User: The target is a transcriptional repressor from Deferribacterales, possibly just one domain of it.

Target sequence: MNFEESLRSKNLKVTPQRMLLLSEIRGKGHVCIDELHKLVKAVSPSVSLATIYKNVNLLVEEGLLKEIPIEGAKPVYEINVGDHVHYVCSKCGYVEDLETDSYELKKFFYEKYGKYVDSVGVMIKGTCRSCSGMNS

Starting minibinder: SYLFRRTAYKYQELLNGIDDPAEFERNLREAIEFLKERIEQARAAGDPDVGAMERLLERVVREIRESHARRQAQ

The two are predicted to dock like this:
């Protein structure tokens, strides 16, 4: 992903701080605000928690980041690369990203419920091959 | 609006985790500045909710300051 191009396309100024934020989130995959603040402070020691959240909030609003709510915990943030299906093993916590044709999901909700859908996120819980094969 | 309210309460959560007085005041000032920028954008767009946004900002800031004061008195 070209972060400079993505920022410009969303009417966001290209700044070193935003580039650093996006790079750290890409490197971690999923990160909460407090961890992101710690990561950015290692390079930019004066950065405040409020500034980190301000930029994350703007990036989520413009669609460059996704906020993933976690029950009972702080939300995490990831680079928005389009609609994904997350497969999670309920036994060991293994996470796999599955490609999906979001067109069919959006079409289903429009046809059945009359809903115009901007984006779809799906979490599937199951048992991974390793956990289901370890009964012996 | 919903997004403004969500943002304001998120700042409340974040600032409630800050005990150091200098750090707290810096972060509160920055949060207020951002929320005020959002209000001015809404005003320029003719959003009918601007008054409610202003009242929410005042309430949230008061709650943040009261929580911090309680933590300092411990």
């Amino acid at each position: 992903m070209n972060f400079e191009e993505s920022l410009r396309s969303k009417n966001l100024k290209v700044t070193p701080q935003r580039m650093l934020l996006l790079s750290e989130i890409r490197g971690k995959g999923h990160v909460c605000i407090d961890e992101l603040h710690k990561l950015v402070k290692a390079v930019s020691p004066s950065v405040s928690l409020a500034t980190i959240y301000k930029n994350v909030n703007l990036l989520v609003e413009e669609g460059l980041l996704k906020e993933i709510p976690i029950e009972g915990a702080k939300p995490v943030y990831e680079i928005n690369v389009g609609d994904h299906v997350h497969y999670v093993c309920s036994k060991c916590g293994y996470v796999e990203d599955l490609e999906t044709d979001s067109y069919e999901l959006k079409k289903f909700f429009y046809e059945k419920y009359g809903k115009y859908v901007d984006s779809v996120g799906v979490m599937i819980k199951g048992t991974c091959r390793s956990c289901s094969g370890m009964n012996s | 609006s919903y997004l403004f309210r969500r943002t304001a309460y998120k700042y409340q959560e974040l600032l409630n985790g800050i005990d150091d007085p200098a750090e707290f005041e810096r972060n509160l000032r920055e949060a207020i500045e951002f929320l005020k920028e959002r209000i001015e954008q809404a005003r320029a767009a003719g959003d009918p909710d601007v008054g409610a946004m202003e009242r929410l900002l005042e309430r949230v800031v008061r709650e943040i300051r009261e929580s911090h004061a309680r933590r300092q008195a411990q």

Advisor: The structures and binding effects discussed here, however plausible, are all computed rather than measured.

User: What happens with L to R at position 3 and R to K at position 26?

Advisor: This mutant is more likely to bind, by the model, and becomes the parent. On the binder's first helix, L3 has no steady contact, whereas the positive R3 forms a salt bridge with target E61. On the second helix, K26 keeps arginine's hydrogen bond to the target's S46 backbone and also rests against S48. Either mutation could be responsible.

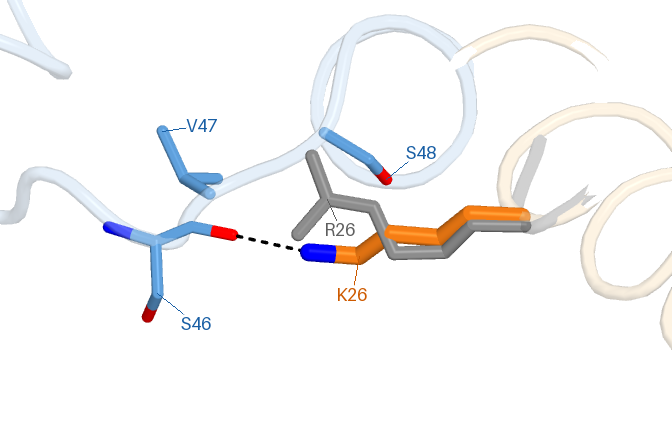
R to K at position 26 beside target S46, V47 and S48, with the old side chain gray, the new one orange and the target blue. The close-ups each come from a single predicted structure, whose polar contacts are dashed; the text counts only contacts that most of the models share.

User: And K to P at position 10 with Y to F at position 11?

Advisor: Binding becomes far less likely in the model, so the parent stays. Both first-helix positions still touch target Y53, and F11 still meets A50, so the contacts don't explain it. Proline may disrupt the helix, though the lost tyrosine hydroxyl could also matter.

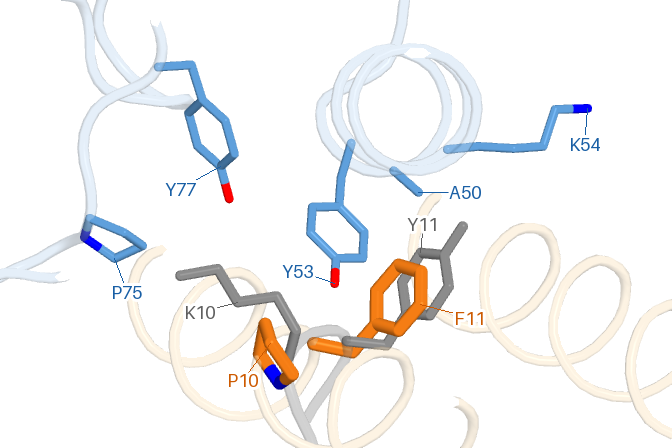
K to P at position 10 and Y to F at position 11, near target A50 and Y53.

User: What about K to R at position 10?

Advisor: The model rates this mutant more likely to bind, making it the new parent. R10 keeps lysine's packing on target Y53, and adds contact with P75 and a salt bridge to E67. Its longer reach and flat, charged tip probably let it serve both the ring and the acid.

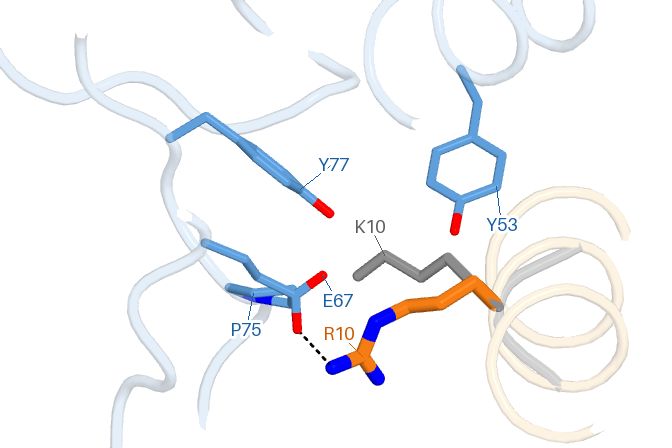
K to R at position 10 near target Y53, E67 and P75, with the old binder laid onto the new pose.

User: How about Y to N at position 2, R to Q at 10, K to M at 26 and E to S at 30?

Advisor: Predicted binding is much less likely, with no reliable placement on the target, and the mutant is dropped. Binder Y2 has no steady contact to lose, but neutral Q10 cannot form a salt bridge with target E67. On the second helix, methionine lacks lysine's hydrogen-bond donor, and serine may be too short to replace E30's bonds to target S48 and T51. The effects can't be separated.

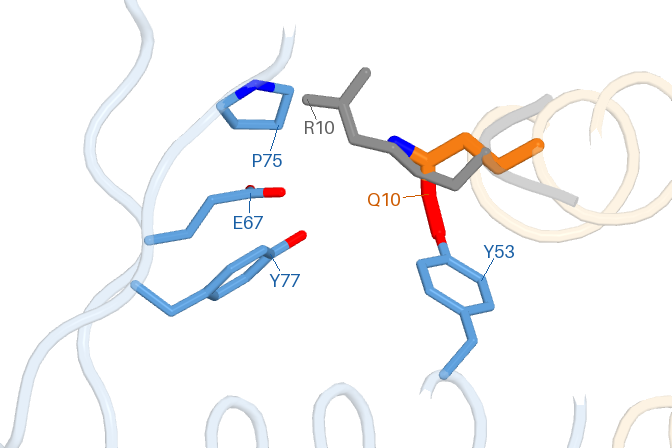
R to Q at position 10, near target Y53, E67 and P75.

User: Y to W at position 11 and I to M at position 18?

Advisor: This pair is far less likely to bind, by the model, and is set aside without a dependable pose. In the parent, Y11 lies against target A50 and Y53, while I18, in a loop, touches target L49. Tryptophan may be too bulky, but the flexible methionine could contribute.

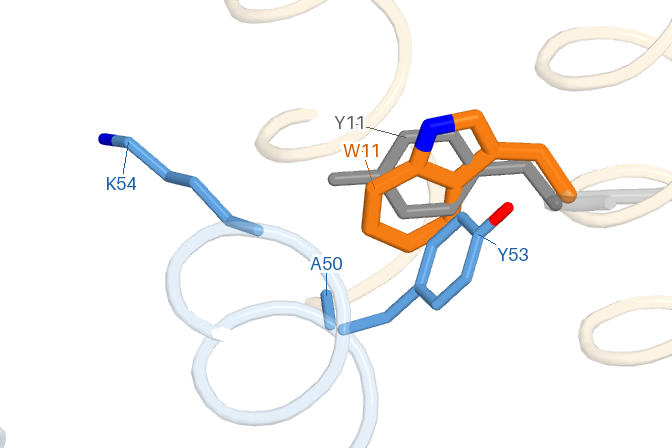
Y to W at position 11, near target A50, Y53 and K54.

User: What about L to F at position 14, E to P at 30, F to V at 34 and R to N at 38?

Advisor: The model finds binding much less likely and settles on no pose, so none is kept. First-helix L14 normally nestles among target I33, L49 and Y53, where a ring may not fit. Proline removes E30's hydrogen bonding and may bend the second helix. Further along, the replacements are shorter than F34, which covers target K54, N57 and L58, and R38, which bonds to N57 and E61. No single cause stands out.

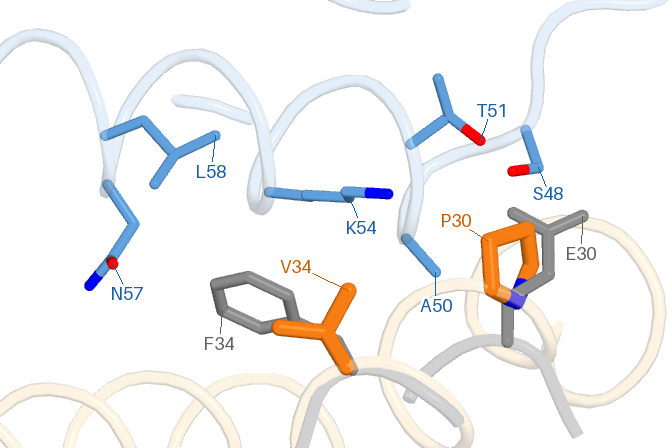
E to P at position 30 and F to V at position 34, laid onto the parent's pose near target S48, T51 and K54.

User: And A to S at position 31 with E to M at position 37?

Advisor: The mutant is less likely to bind, by the model, so the parent stands. Both sit on the second helix. S31 grazes target A50 just as alanine does, while M37 loses glutamate's faint contact with target K54. Removing a negative charge near that lysine may be the cost.

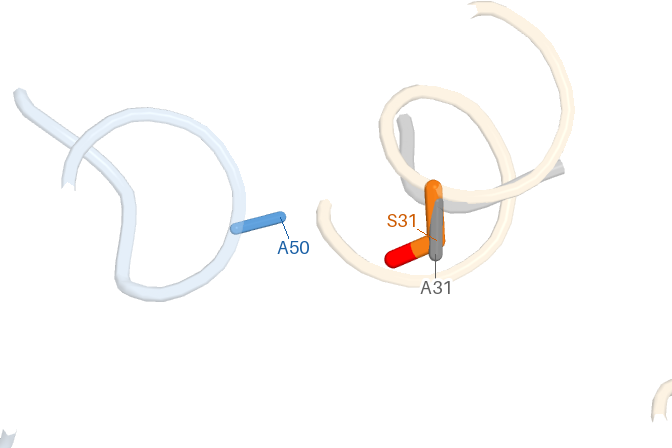
A to S at position 31, beside target A50.

User: What does I to T at position 32 do?

Advisor: The predicted chance of binding is about the same, and the parent is retained. Neither side chain at this second-helix position steadily touches the target. Binder Y11 gains a hydrogen bond to the target's A50 backbone, without evident benefit.

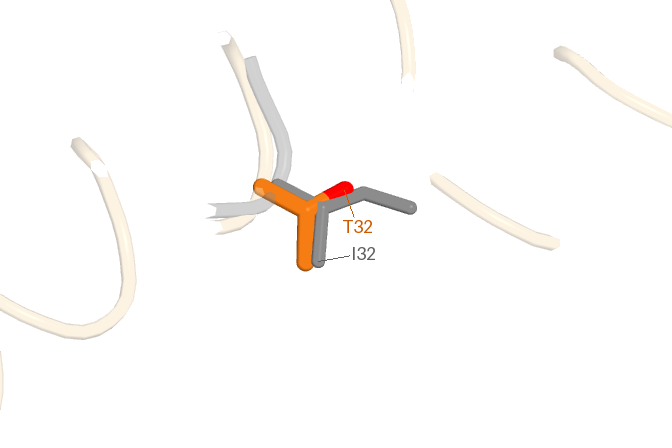
I to T at position 32, with no target residue close enough to draw.

User: S to N at position 1 and L to E at position 14?

Advisor: By the model, this one is far less likely to bind, and it is discarded with its pose uncertain. S1, at the binder's tip, makes no steady contact. The likelier cause is E14, which puts a charge where leucine meets the target's hydrophobic I33, L49 and Y53.

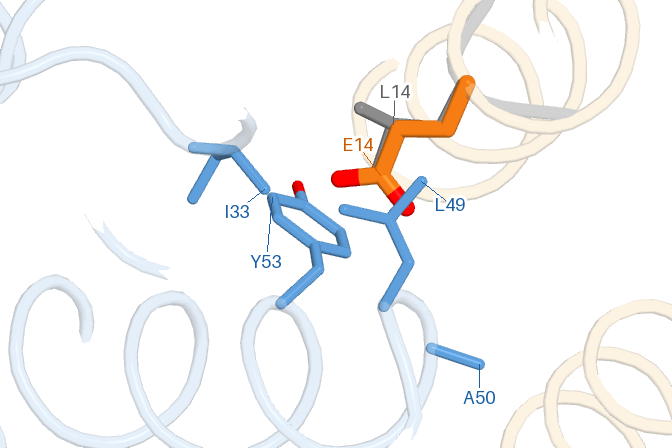
L to E at position 14, laid onto the parent's pose near target I33, L49 and Y53.

User: How about R to F at position 10 and Y to R at position 11?

Advisor: Binding is much less likely in the prediction, which offers no trustworthy pose, and the parent remains. Phenylalanine cannot pair with target E67, and R11 replaces the ring against target A50 and Y53 with a charge near K54. Both could hurt.

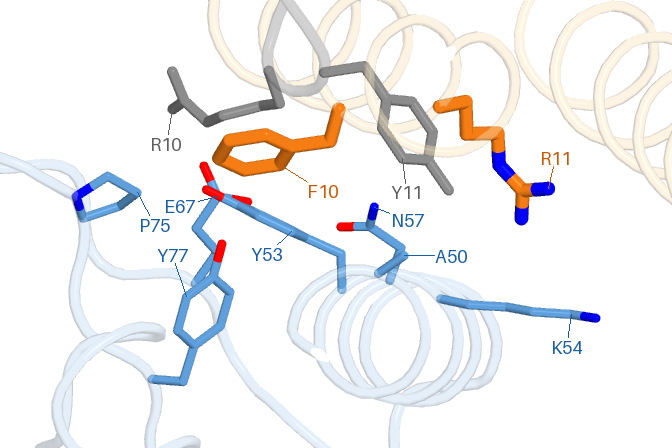
R to F at position 10 and Y to R at position 11, near target A50, Y53, K54 and E67.

User: And Y to I at position 11?

Advisor: That mutation alone leaves the binder far less likely to bind, by the model, and it isn't kept. No convincing pose emerges. Isoleucine is hydrophobic but short and branched, suggesting that target A50 and Y53 need tyrosine's particular shape or polarity.

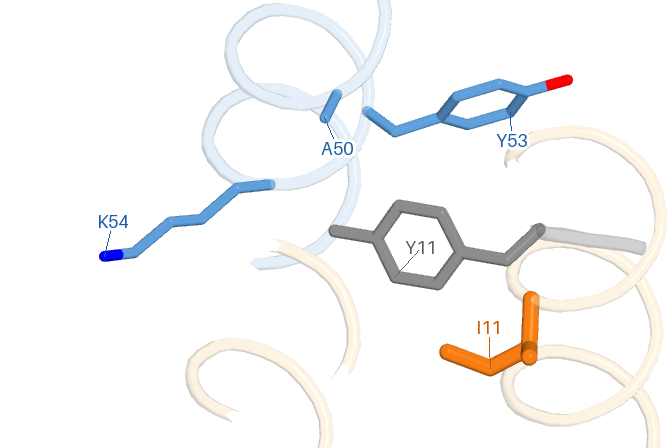
Y to I at position 11, near target A50, Y53 and K54.

User: What about R to L at position 3, T to F at 7, R to N at 10 and R to H at 38?

Advisor: The model makes this mutant much less likely to bind and cannot place it reliably, so it is rejected. It gives up arginines that pair with target E61 and E67. On the first helix, a bulky ring also replaces T7, which hydrogen-bonds to target N57. Any of these losses could matter.

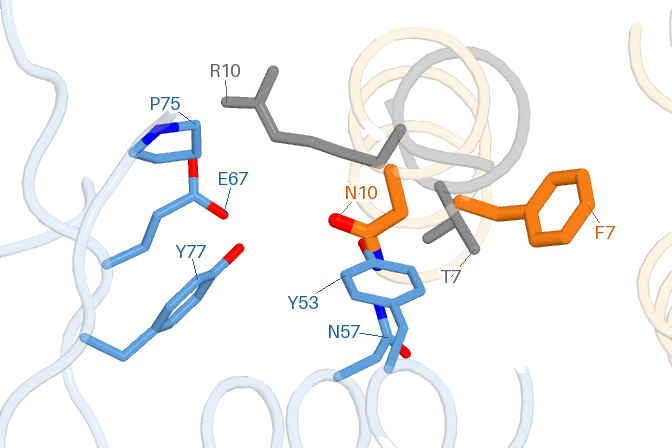
R to N at position 10 and T to F at position 7, laid onto the parent's pose near target Y53, N57 and E67.

User: K to R at position 26, I to T at 32, F to D at 34 and A to R at 69?

Advisor: Together they are more likely to bind, by the model, and all carry into the new parent. R26 keeps the bond to the target's S46 backbone and packs on S48. D34 touches only target K54, giving up N57 and L58, while binder E37 gains a salt bridge to K54. T32 and third-helix R69 make no steady contact. Acids around that lysine may outweigh the loss of binder R3's bridge to target E61 and binder R38's bond to target N57, but no mutation can claim sole credit.

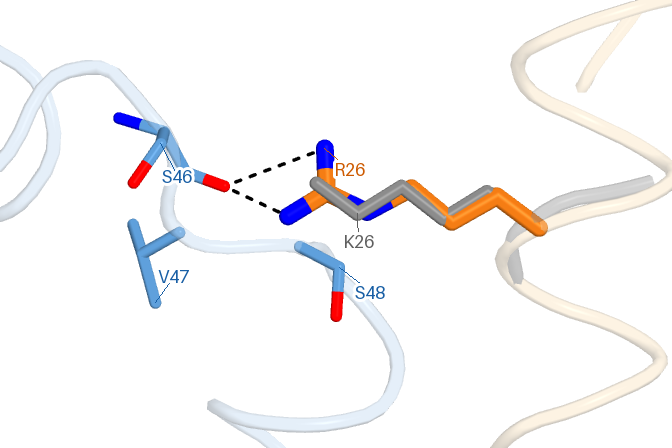
K to R at position 26, beside target S46, V47 and S48.

User: What does A to L at position 31 do?

Advisor: It makes binding far less likely in the model and is not adopted. Leucine presses on target A50 and K54, and binder E30 gains contact with A50. However, binder Y11 loses A50 and binder E37 loses its bridge to K54. The larger side chain seems to wedge into a space that suits alanine.

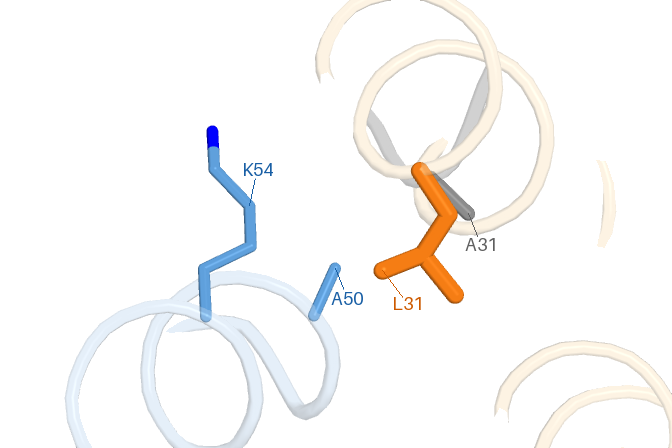
A to L at position 31, beside target A50 and K54.

User: And R to K at position 6?

Advisor: The mutant is about as likely to bind as the parent, by the model, so R6 stays. Either residue forms a salt bridge from the first helix to target E67, suggesting that charge matters more than shape here.

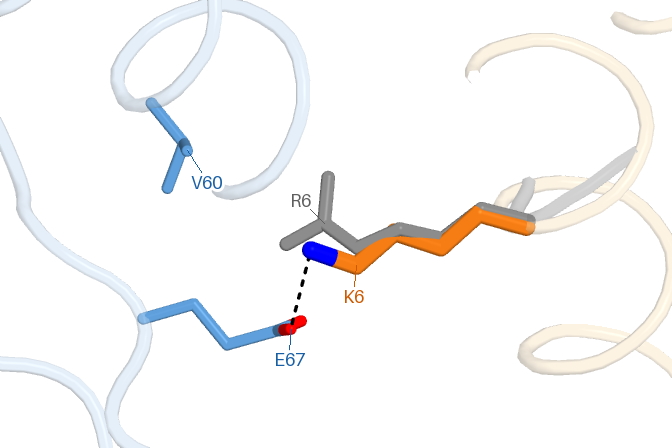
R to K at position 6, near target V60 and E67.

User: R to Y at position 10 and N to L at position 27?

Advisor: Predicted binding is much less likely, no firm pose appears, and the parent holds. Tyrosine lacks the charge for target E67. On the second helix, N27 hydrogen-bonds to the target backbone at L49 and A50, which leucine's side chain cannot do. Both losses probably count.

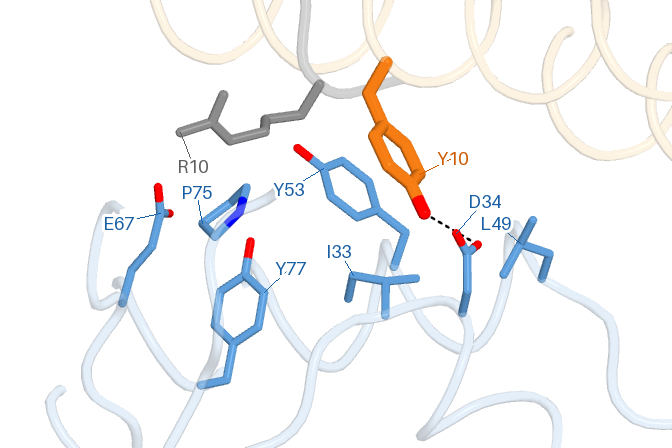
R to Y at position 10, near target Y53, E67 and P75.

User: How about R to K at position 10 and N to E at position 27?

Advisor: The model judges this pair far less likely to bind, so it is left behind. K10 keeps target Y53 but loses P75 and E67, undoing the earlier gain. E27 preserves the backbone bonds, but packs on target S48 and L49 instead of A50. Binder I18 loses target L49 and binder R26 stops packing on target S48, so the longer glutamate may displace its neighbors.

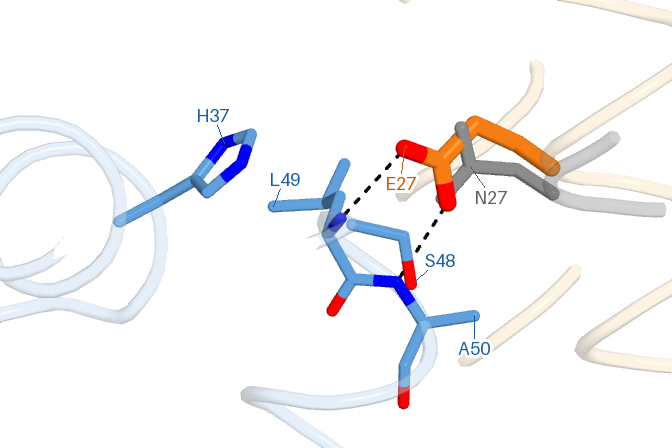
N to E at position 27, near target S48, L49 and A50.

User: And R to L at position 38?

Advisor: This mutant is less likely to bind, by the model, and the parent is kept. At this second-helix position, leucine loses the salt bridge to target E61 and makes no steady contact. Binder R3 regains its own bridge to E61, apparently without making up the difference.

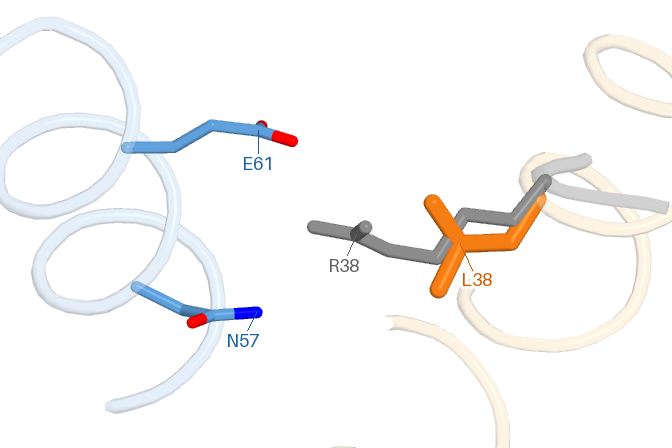
R to L at position 38, near target N57 and E61.

User: Which design comes out best, and what does this target want?

Advisor: The best carries R3, R10, T32, D34 and R69, with position 26 back at its original arginine. By the model, it is far more likely to bind than the starting design, and its interface is confidently predicted.

Final sequence: SYRFRRTAYRYQELLNGIDDPAEFERNLREATEDLKERIEQARAAGDPDVGAMERLLERVVREIRESHRRRQAQ

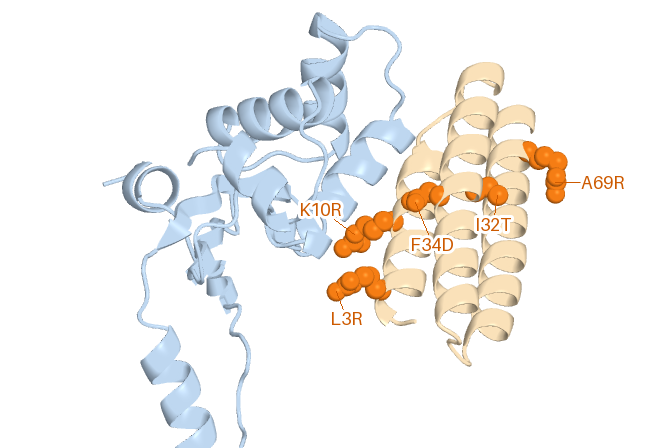
The final complex, with the target pale blue, the binder pale orange and side chains that differ from the start as orange spheres.

The predictions favor a hydrophobic center, with binder Y11, L14 and I18 covering target I33, L49, A50 and Y53. Around it they favor complementary charges: arginine at binder position 10 and either arginine or lysine at 6 for target E67, arginine at 38 for E61, and probably acids at 34 and 37 for K54. The favored designs also keep hydrogen bonds from binder T7 to target N57, and from binder positions 26, 27 and 30 to the target stretch from S46 to T51.

The predictions argue most directly against bulk at binder position 31, isoleucine at 11, lysine at 10 and leucine at 38. On evidence from combined mutations only, they also disfavor prolines in the interface helices, a charge at 14 and replacing N27.